# A helical minibinder against a putative bacterial transcription regulator

How can one helix suit a surface that is partly greasy and partly polar? This site, on a putative bacterial transcription regulator, spans strands, helices and loops, mixing hydrophobic side chains with amides and charges. A binder must cover nonpolar surface without stranding groups that need hydrogen bonds.

Target sequence: MNPFDDWLTQLDPRHSPAELFDYMPNVMYFVKDCEGRIMTGNQAFAERCGCRSPDELFGKRDEELFPLYMAEKFRRDDELLLKNGTSLLNLIELFPTREGLPEWFITQKLPLFERSGKIHGLCGIVQSYERMLDHSQNPLFQVVQYIRSHYAEHLSVPDIAKQFGFSERQLERRFADTFRISPSQYLIRLRVLIASDRLKYTIEPIADIAIDCGFYDHSNFIHHFKRILGMTPLVYRKRYRTTG

Starting binder, 66 residues: MKELEEKLEKVKKEKKYVKFLIEQIKKYFDTNDVIVKLAIAVLEQEVKFFDFSIEYYEDLIKKAKQ

Structure prediction before any mutation:
Amino acid sequence: MNPFDDWLTQLDPRHSPAELFDYMPNVMYFVKDCEGRIMTGNQAFAERCGCRSPDELFGKRDEELFPLYMAEKFRRDDELLLKNGTSLLNLIELFPTREGLPEWFITQKLPLFERSGKIHGLCGIVQSYERMLDHSQNPLFQVVQYIRSHYAEHLSVPDIAKQFGFSERQLERRFADTFRISPSQYLIRLRVLIASDRLKYTIEPIADIAIDCGFYDHSNFIHHFKRILGMTPLVYRKRYRTTG
Amino acid sequence: MKELEEKLEKVKKEKKYVKFLIEQIKKYFDTNDVIVKLAIAVLEQEVKFFDFSIEYYEDLIKKAKQ
């Protein structure tokens, strides 16, 4: 008898089967109990977590699967949901991918209930927000791609706006409405996340990484890095460095 | 121009399809169900992106006619 199957039998049977998401290849689906343990997910979610199959997910916590700053964010969100029994919809987040530059994702999270009506856990989906923008031919997809392709260069928001048919005010408003941060804040966050990846996988001096990622003021780089990742670049390297 | 008008028409057509899916889901499934709510939320966000794209291309077409 599978102990996770016992947990499933306590769910309100009126919940539809989650297997539907197994046939939606661009949707990552997961279920957690009230203690933050992953109970199941689809193949897409398992692969995002670095697992070969959903079976490898069972019982794992976010801190086993994701960097600390991501796991802490997820835990805070999950704790709010579980405490209040309220949904968290349209969480728009910029995350490093396993094989690429940071990308925009959208997350939906909903509570799951026992037959008694008590909270039993939560479920959620994660999708590529950029794929949704691309599919809808949204012009901000091209703006995001442009900034990502030129992150190390000196970029001018007025020039970007003009290039893509926006006034500066329109671009600022539309970008903030869509991503919850300004284009300049996106650029800074993108540079920090790319720098963090290089700190993890190379022995390059921290100052050289900062310059290569488009930071020309070393103290400003350290400030933004610490604000976004919760620790200095030096501490981050010591903690996460992968030696070949 | 012709290229912009073709893009606008394509976007409008795709929006109609996504709106049709939302209506079918609401018609045939329990909208209080968690999985149904998740599916609708995904599609509604896509509709918002289609609306943005339509507005953007309509503005570009209007400017091109001036």

All structures and outcomes here come from prediction, with no binding measured. Substitutions are always in the binder, whose second helix makes most of the contacts. Each mutant is built on, and compared with, the running best.

## The second helix and the loop before it

What does Asp33Asn/Phe49Ile do to binding?

Result: Predicted binding is enhanced, and this mutant becomes the running best. In the loop, Asp33 touches target His15 and hydrogen-bonds to Ser16, whereas Asn33 only grazes Arg14. In the second helix, Ile49 keeps the phenylalanine's contacts with target Tyr129, Met132 and Leu133, trading Thr178 for Ser136 and Asn138. A smaller hydrophobe may fit this patch better, but either substitution could be responsible.

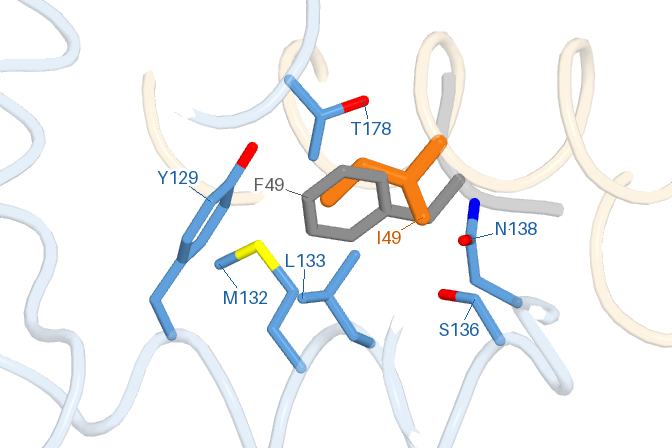
Phe49Ile beside target Tyr129, Met132 and Leu133, with the old side chain gray, the new one orange and target residues blue. Each close-up shows one of several predicted models, with close polar atoms joined by dashes; a bond that most other predictions lack is treated as absent in the text.

Does Ile35Pro/Leu60Phe compromise binding?

Result: Yes, predicted binding is compromised. Early in the second helix, Ile35 rests on target Ala18 and Phe21; proline shifts to Pro17 and Ala18, losing the aromatic ring. Near the helix's far end, Leu60 skims target Gly165, and Phe60 finds no stable partner. Leaving Phe21 is a plausible, unisolated cause.

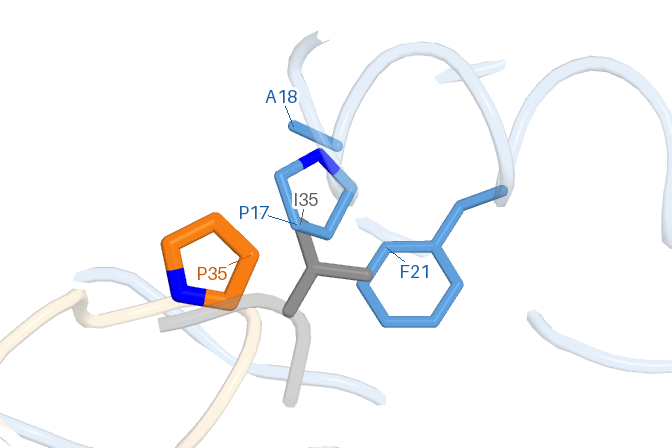
Ile35Pro with target Pro17, Ala18 and Phe21.

Does Glu46Asp make the binder stick better?

Result: No, it makes predicted binding much worse. Midway along the second helix, Glu46 lies against target Met132, which aspartate scarcely reaches. The charge is unchanged, so the missing methylene probably matters, through reach or aspartate's poorer helix-forming tendency.

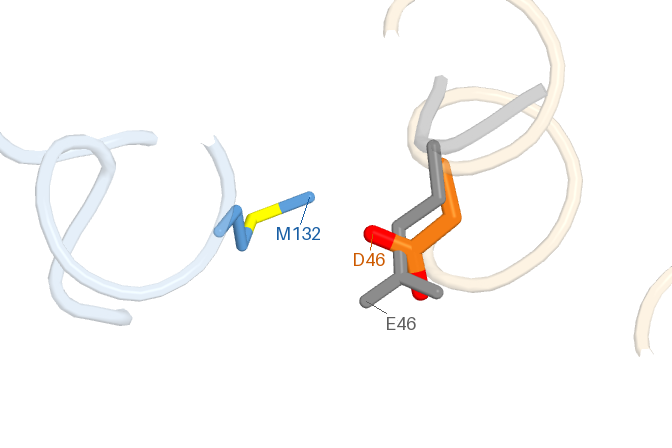
Glu46Asp with target Met132.

## Around target Gln137 and Arg174

Is Val11Ile/Asp59Asn worth synthesizing for tighter binding?

Result: No, it is expected to bind worse. In the first helix, isoleucine leans on target Gln137 just as valine does. In the second, Asn59 gives up a negative charge and the aspartate's faint touch on target Gln170. These small contact changes do not explain the decline.

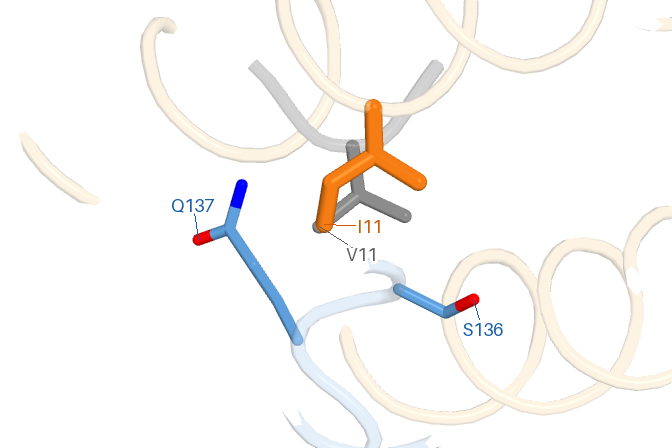
Val11Ile with target Ser136 and Gln137.

How does Val11Ala/Asn32Val affect binding?

Result: It greatly impairs predicted binding. Ala11 loses hold of target Gln137, although binder Lys10 now meets that residue. Loop position 32 brushes target Arg14 as either asparagine or valine. The lost packing may hurt, but so may valine, which tolerates fewer loop conformations than asparagine.

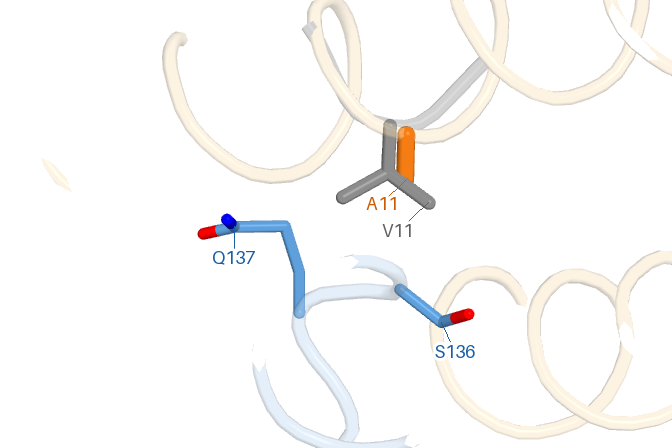
Val11Ala with target Ser136 and Gln137.

Does Lys7Arg/Phe52Tyr weaken binding?

Result: Yes, in the prediction it does. First-helix position 7 stays at the fringe of target Gln137. In the second helix, Phe52 nestles among target Asn138, Leu140, Phe166 and Arg174, but Tyr52 exchanges them all for Asp177. The added hydroxyl may not fit this pocket, though it is not tested alone.

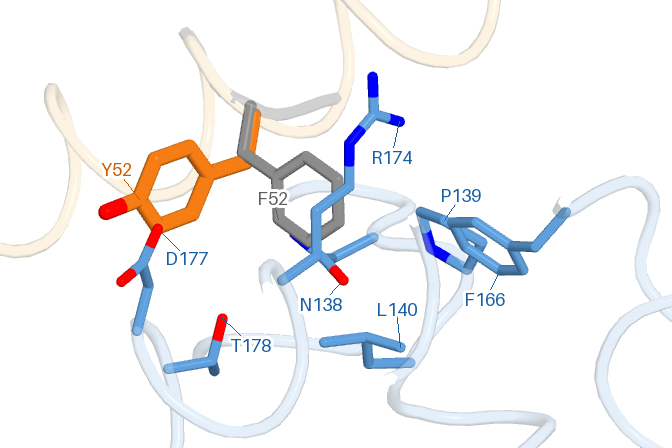
Phe52Tyr with target Asn138, Leu140, Phe166, Arg174 and Asp177.

What is the consequence of Glu55Leu?

Result: Predicted binding is sharply reduced. About a turn beyond Phe52, Glu55 forms a salt bridge with target Arg174. Leucine cannot pair with the charge and hardly meets the arginine. Some distant contacts also lapse, but the broken bridge is the most direct explanation.

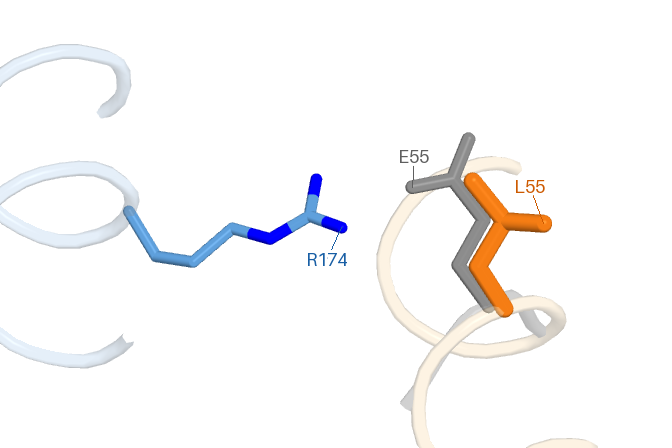
Glu55Leu with target Arg174.

## The strand face and the interface rim

Does Val34Glu/Leu38Ala compromise binding?

Result: Yes, modelled binding suffers. At the start of the second helix, Val34 contacts target His15 and Leu112 and makes a backbone hydrogen bond with Arg14; Glu34 instead hydrogen-bonds to Ser87. Ala38 retains target Gln108 and Leu110 but loses the leucine's reach to Phe21 and Ile125. Both substitutions remove hydrophobic cover, which one new polar partner seemingly cannot repay.

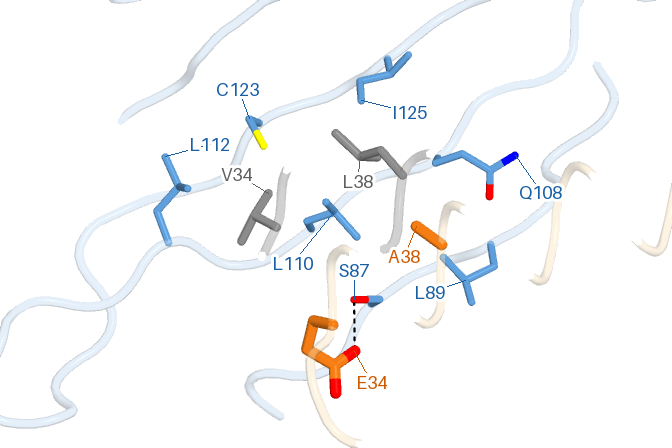
Val34Glu/Leu38Ala with target Ser87, Gln108, Leu110, Leu112 and Ile125.

Does Asp30Gln/Tyr57Trp help the binder hold on?

Result: No, predicted binding gets worse. Loop residue Asp30 just skirts target Arg14, while Gln30 hydrogen-bonds to Asp5. In the second helix, Trp57 preserves the tyrosine's hydrogen bond to the backbone of target Gln137. Binder Val34 and Leu38 lose some contacts, so the helix may sit differently, but the cause is unclear.

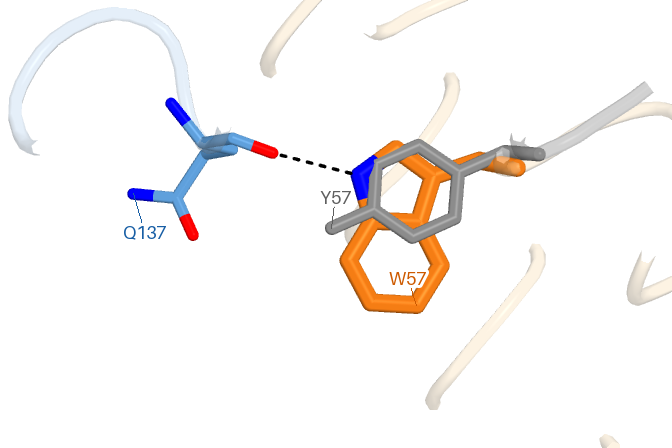
Tyr57Trp with target Gln137.

Is Asn32Val/Glu46Thr worth making for tighter binding?

Result: No, it is expected to bind far worse. Val32 drops the loop's marginal contact with target Arg14. Thr46 only brushes target Met132 and Ser136, where glutamate presses against Met132. This echoes Glu46Asp and suggests that position 46 needs length, although Asn32Val also appears in an earlier large decline.

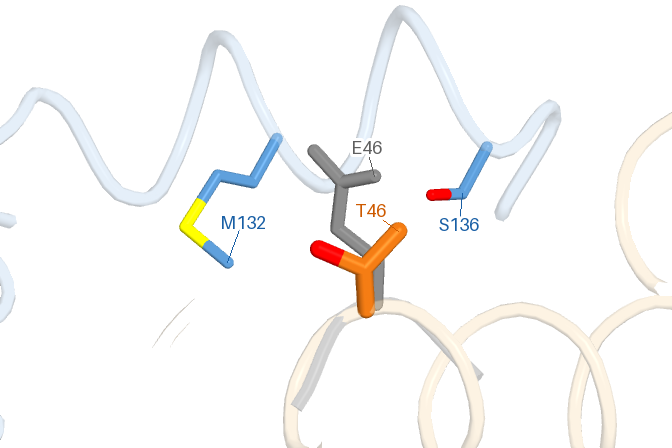
Glu46Thr with target Met132 and Ser136.

What is the effect of Val11Tyr/Tyr57His?

Result: It severely impairs predicted binding. Val11 and Tyr57 approach target Gln137 from different helices, one packing and the other bonding to its backbone. The mutant has no reliable modelled placement, so its contacts cannot be read. Crowding at 11 and shorter reach at 57 are only guesses.

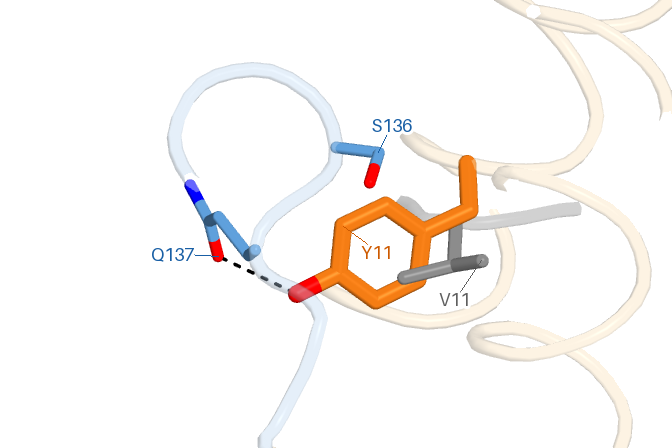
Val11Tyr with target Ser136 and Gln137.

Does Lys37Gly weaken binding?

Result: Yes, greatly, according to the prediction. Lys37, in the second helix, lies on target Leu110, presumably using its hydrocarbon stem. Glycine offers no side chain and tends to destabilize helices. Both effects may count, and new contact between binder Val34 and that leucine does not compensate.

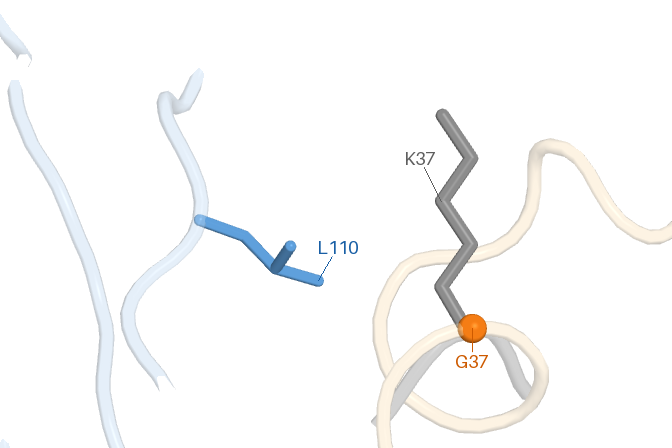
Lys37Gly with target Leu110.

What does Asp59Leu/Lys63His do to binding?

Result: Predicted binding is greatly reduced. Late in the second helix, position 59 grazes target Gln170 before and after, while His63 loses the lysine's light contacts with Gly165 and Gln170. Such slight contacts hardly explain the drop. Removing a possible helix-stabilizing charge pair between binder Asp59 and Lys63 might contribute.

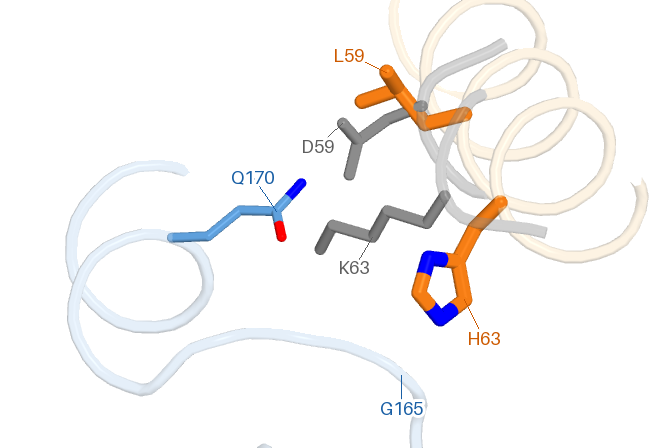
Asp59Leu/Lys63His with target Gly165 and Gln170.

## The central turns of the second helix

Does Ala41Asn compromise binding?

Result: Yes, computed binding is weaker. Ala41 fits against target Leu89 and Gln108. Asparagine hydrogen-bonds to Gln108 but gives up Leu89, and binder Gln45 loses its hydrogen bond and packing with target Asn90. The larger amide apparently disturbs more than it adds.

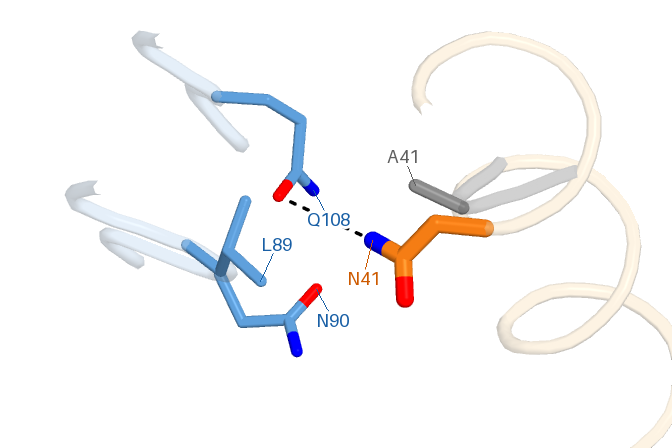
Ala41Asn with target Leu89, Asn90 and Gln108.

Does Val42Ser make the binder stick better?

Result: Yes, it improves predicted binding and becomes the running best. Valine only packs against target Gln127, whereas serine hydrogen-bonds to it. A small hydroxyl plausibly suits this polar strand residue. The gain comes despite binder Val34 losing its backbone bond to target Arg14, so that bond appears dispensable.

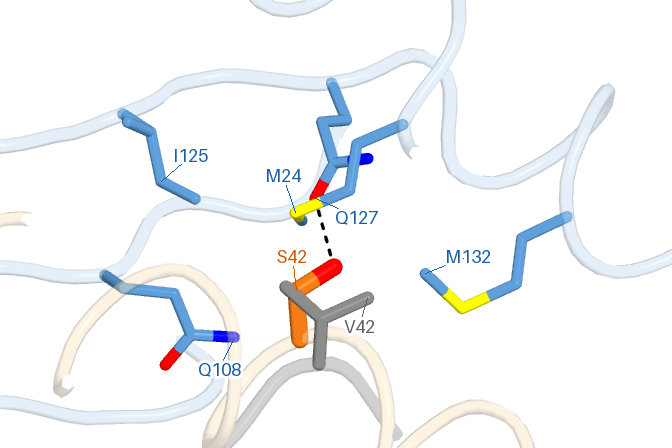
Val42Ser with target Gln108, Ile125 and Gln127.

Is Ile35Ala/Ile49Leu worth synthesizing for tighter binding?

Result: Likely yes; predicted binding improves, giving a new running best. Ala35 releases target Pro17 but, unlike the earlier proline, stays on Phe21. Leu49 keeps target Tyr129, Met132 and Leu133 and adds a hydrogen bond, involving backbone, with Asn138. Binder Leu38 regains target Phe21, and binder Val34 regains Arg14 and His15. Both new residues favor helices more than isoleucine does, which may help, but their contributions are not separated.

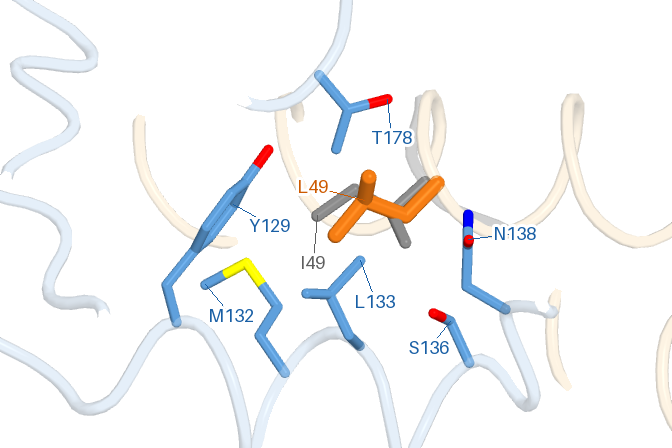
Ile49Leu with target Tyr129, Met132, Leu133 and Asn138.

## What the target asks of a binder

The best design overall carries Asp33Asn/Ile35Ala/Val42Ser/Phe49Leu. It is predicted to bind far better than the start, with a confidently modelled interface.

Final binder: MKELEEKLEKVKKEKKYVKFLIEQIKKYFDTNNVAVKLAIASLEQEVKLFDFSIEYYEDLIKKAKQ

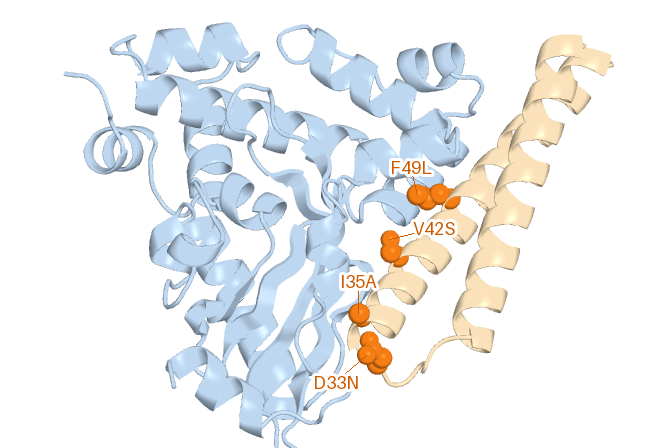
The final complex, with the target pale blue, the binder pale orange and side chains that differ from the start as orange spheres.

The predictions favor a helix with nonpolar contacts along its length and a few well-placed polar groups. At its start, binder Val34, Ala35, Leu38 and the stem of Lys37 cover the patch around target Phe21, Leu110 and Ile125. In the middle, position 41 does better as alanine than asparagine, and 42 as serine, bonded to target Gln127. Position 46 favors long glutamate, which in the final model touches target Met132 and hydrogen-bonds to His135.

Further along, the favored designs put an aliphatic residue at 49 against target Tyr129, Met132 and Leu133, phenylalanine at 52 beside target Leu140 and Phe166, and glutamate at 55 opposite target Arg174. Binder Ser53, Tyr56 and Tyr57 hydrogen-bond to the target's backbone, while Val11 rests on target Gln137.

The clearest things to avoid, on these predictions, are shortening Glu46, replacing Glu55 with a hydrophobe and putting glycine at 37. Paired substitutions also caution against stripping hydrophobic cover from 34 and 38, adding a hydroxyl at 52, or assuming that rim residues can be changed freely. A new hydrogen bond looks useful only where the surrounding fit can accommodate it.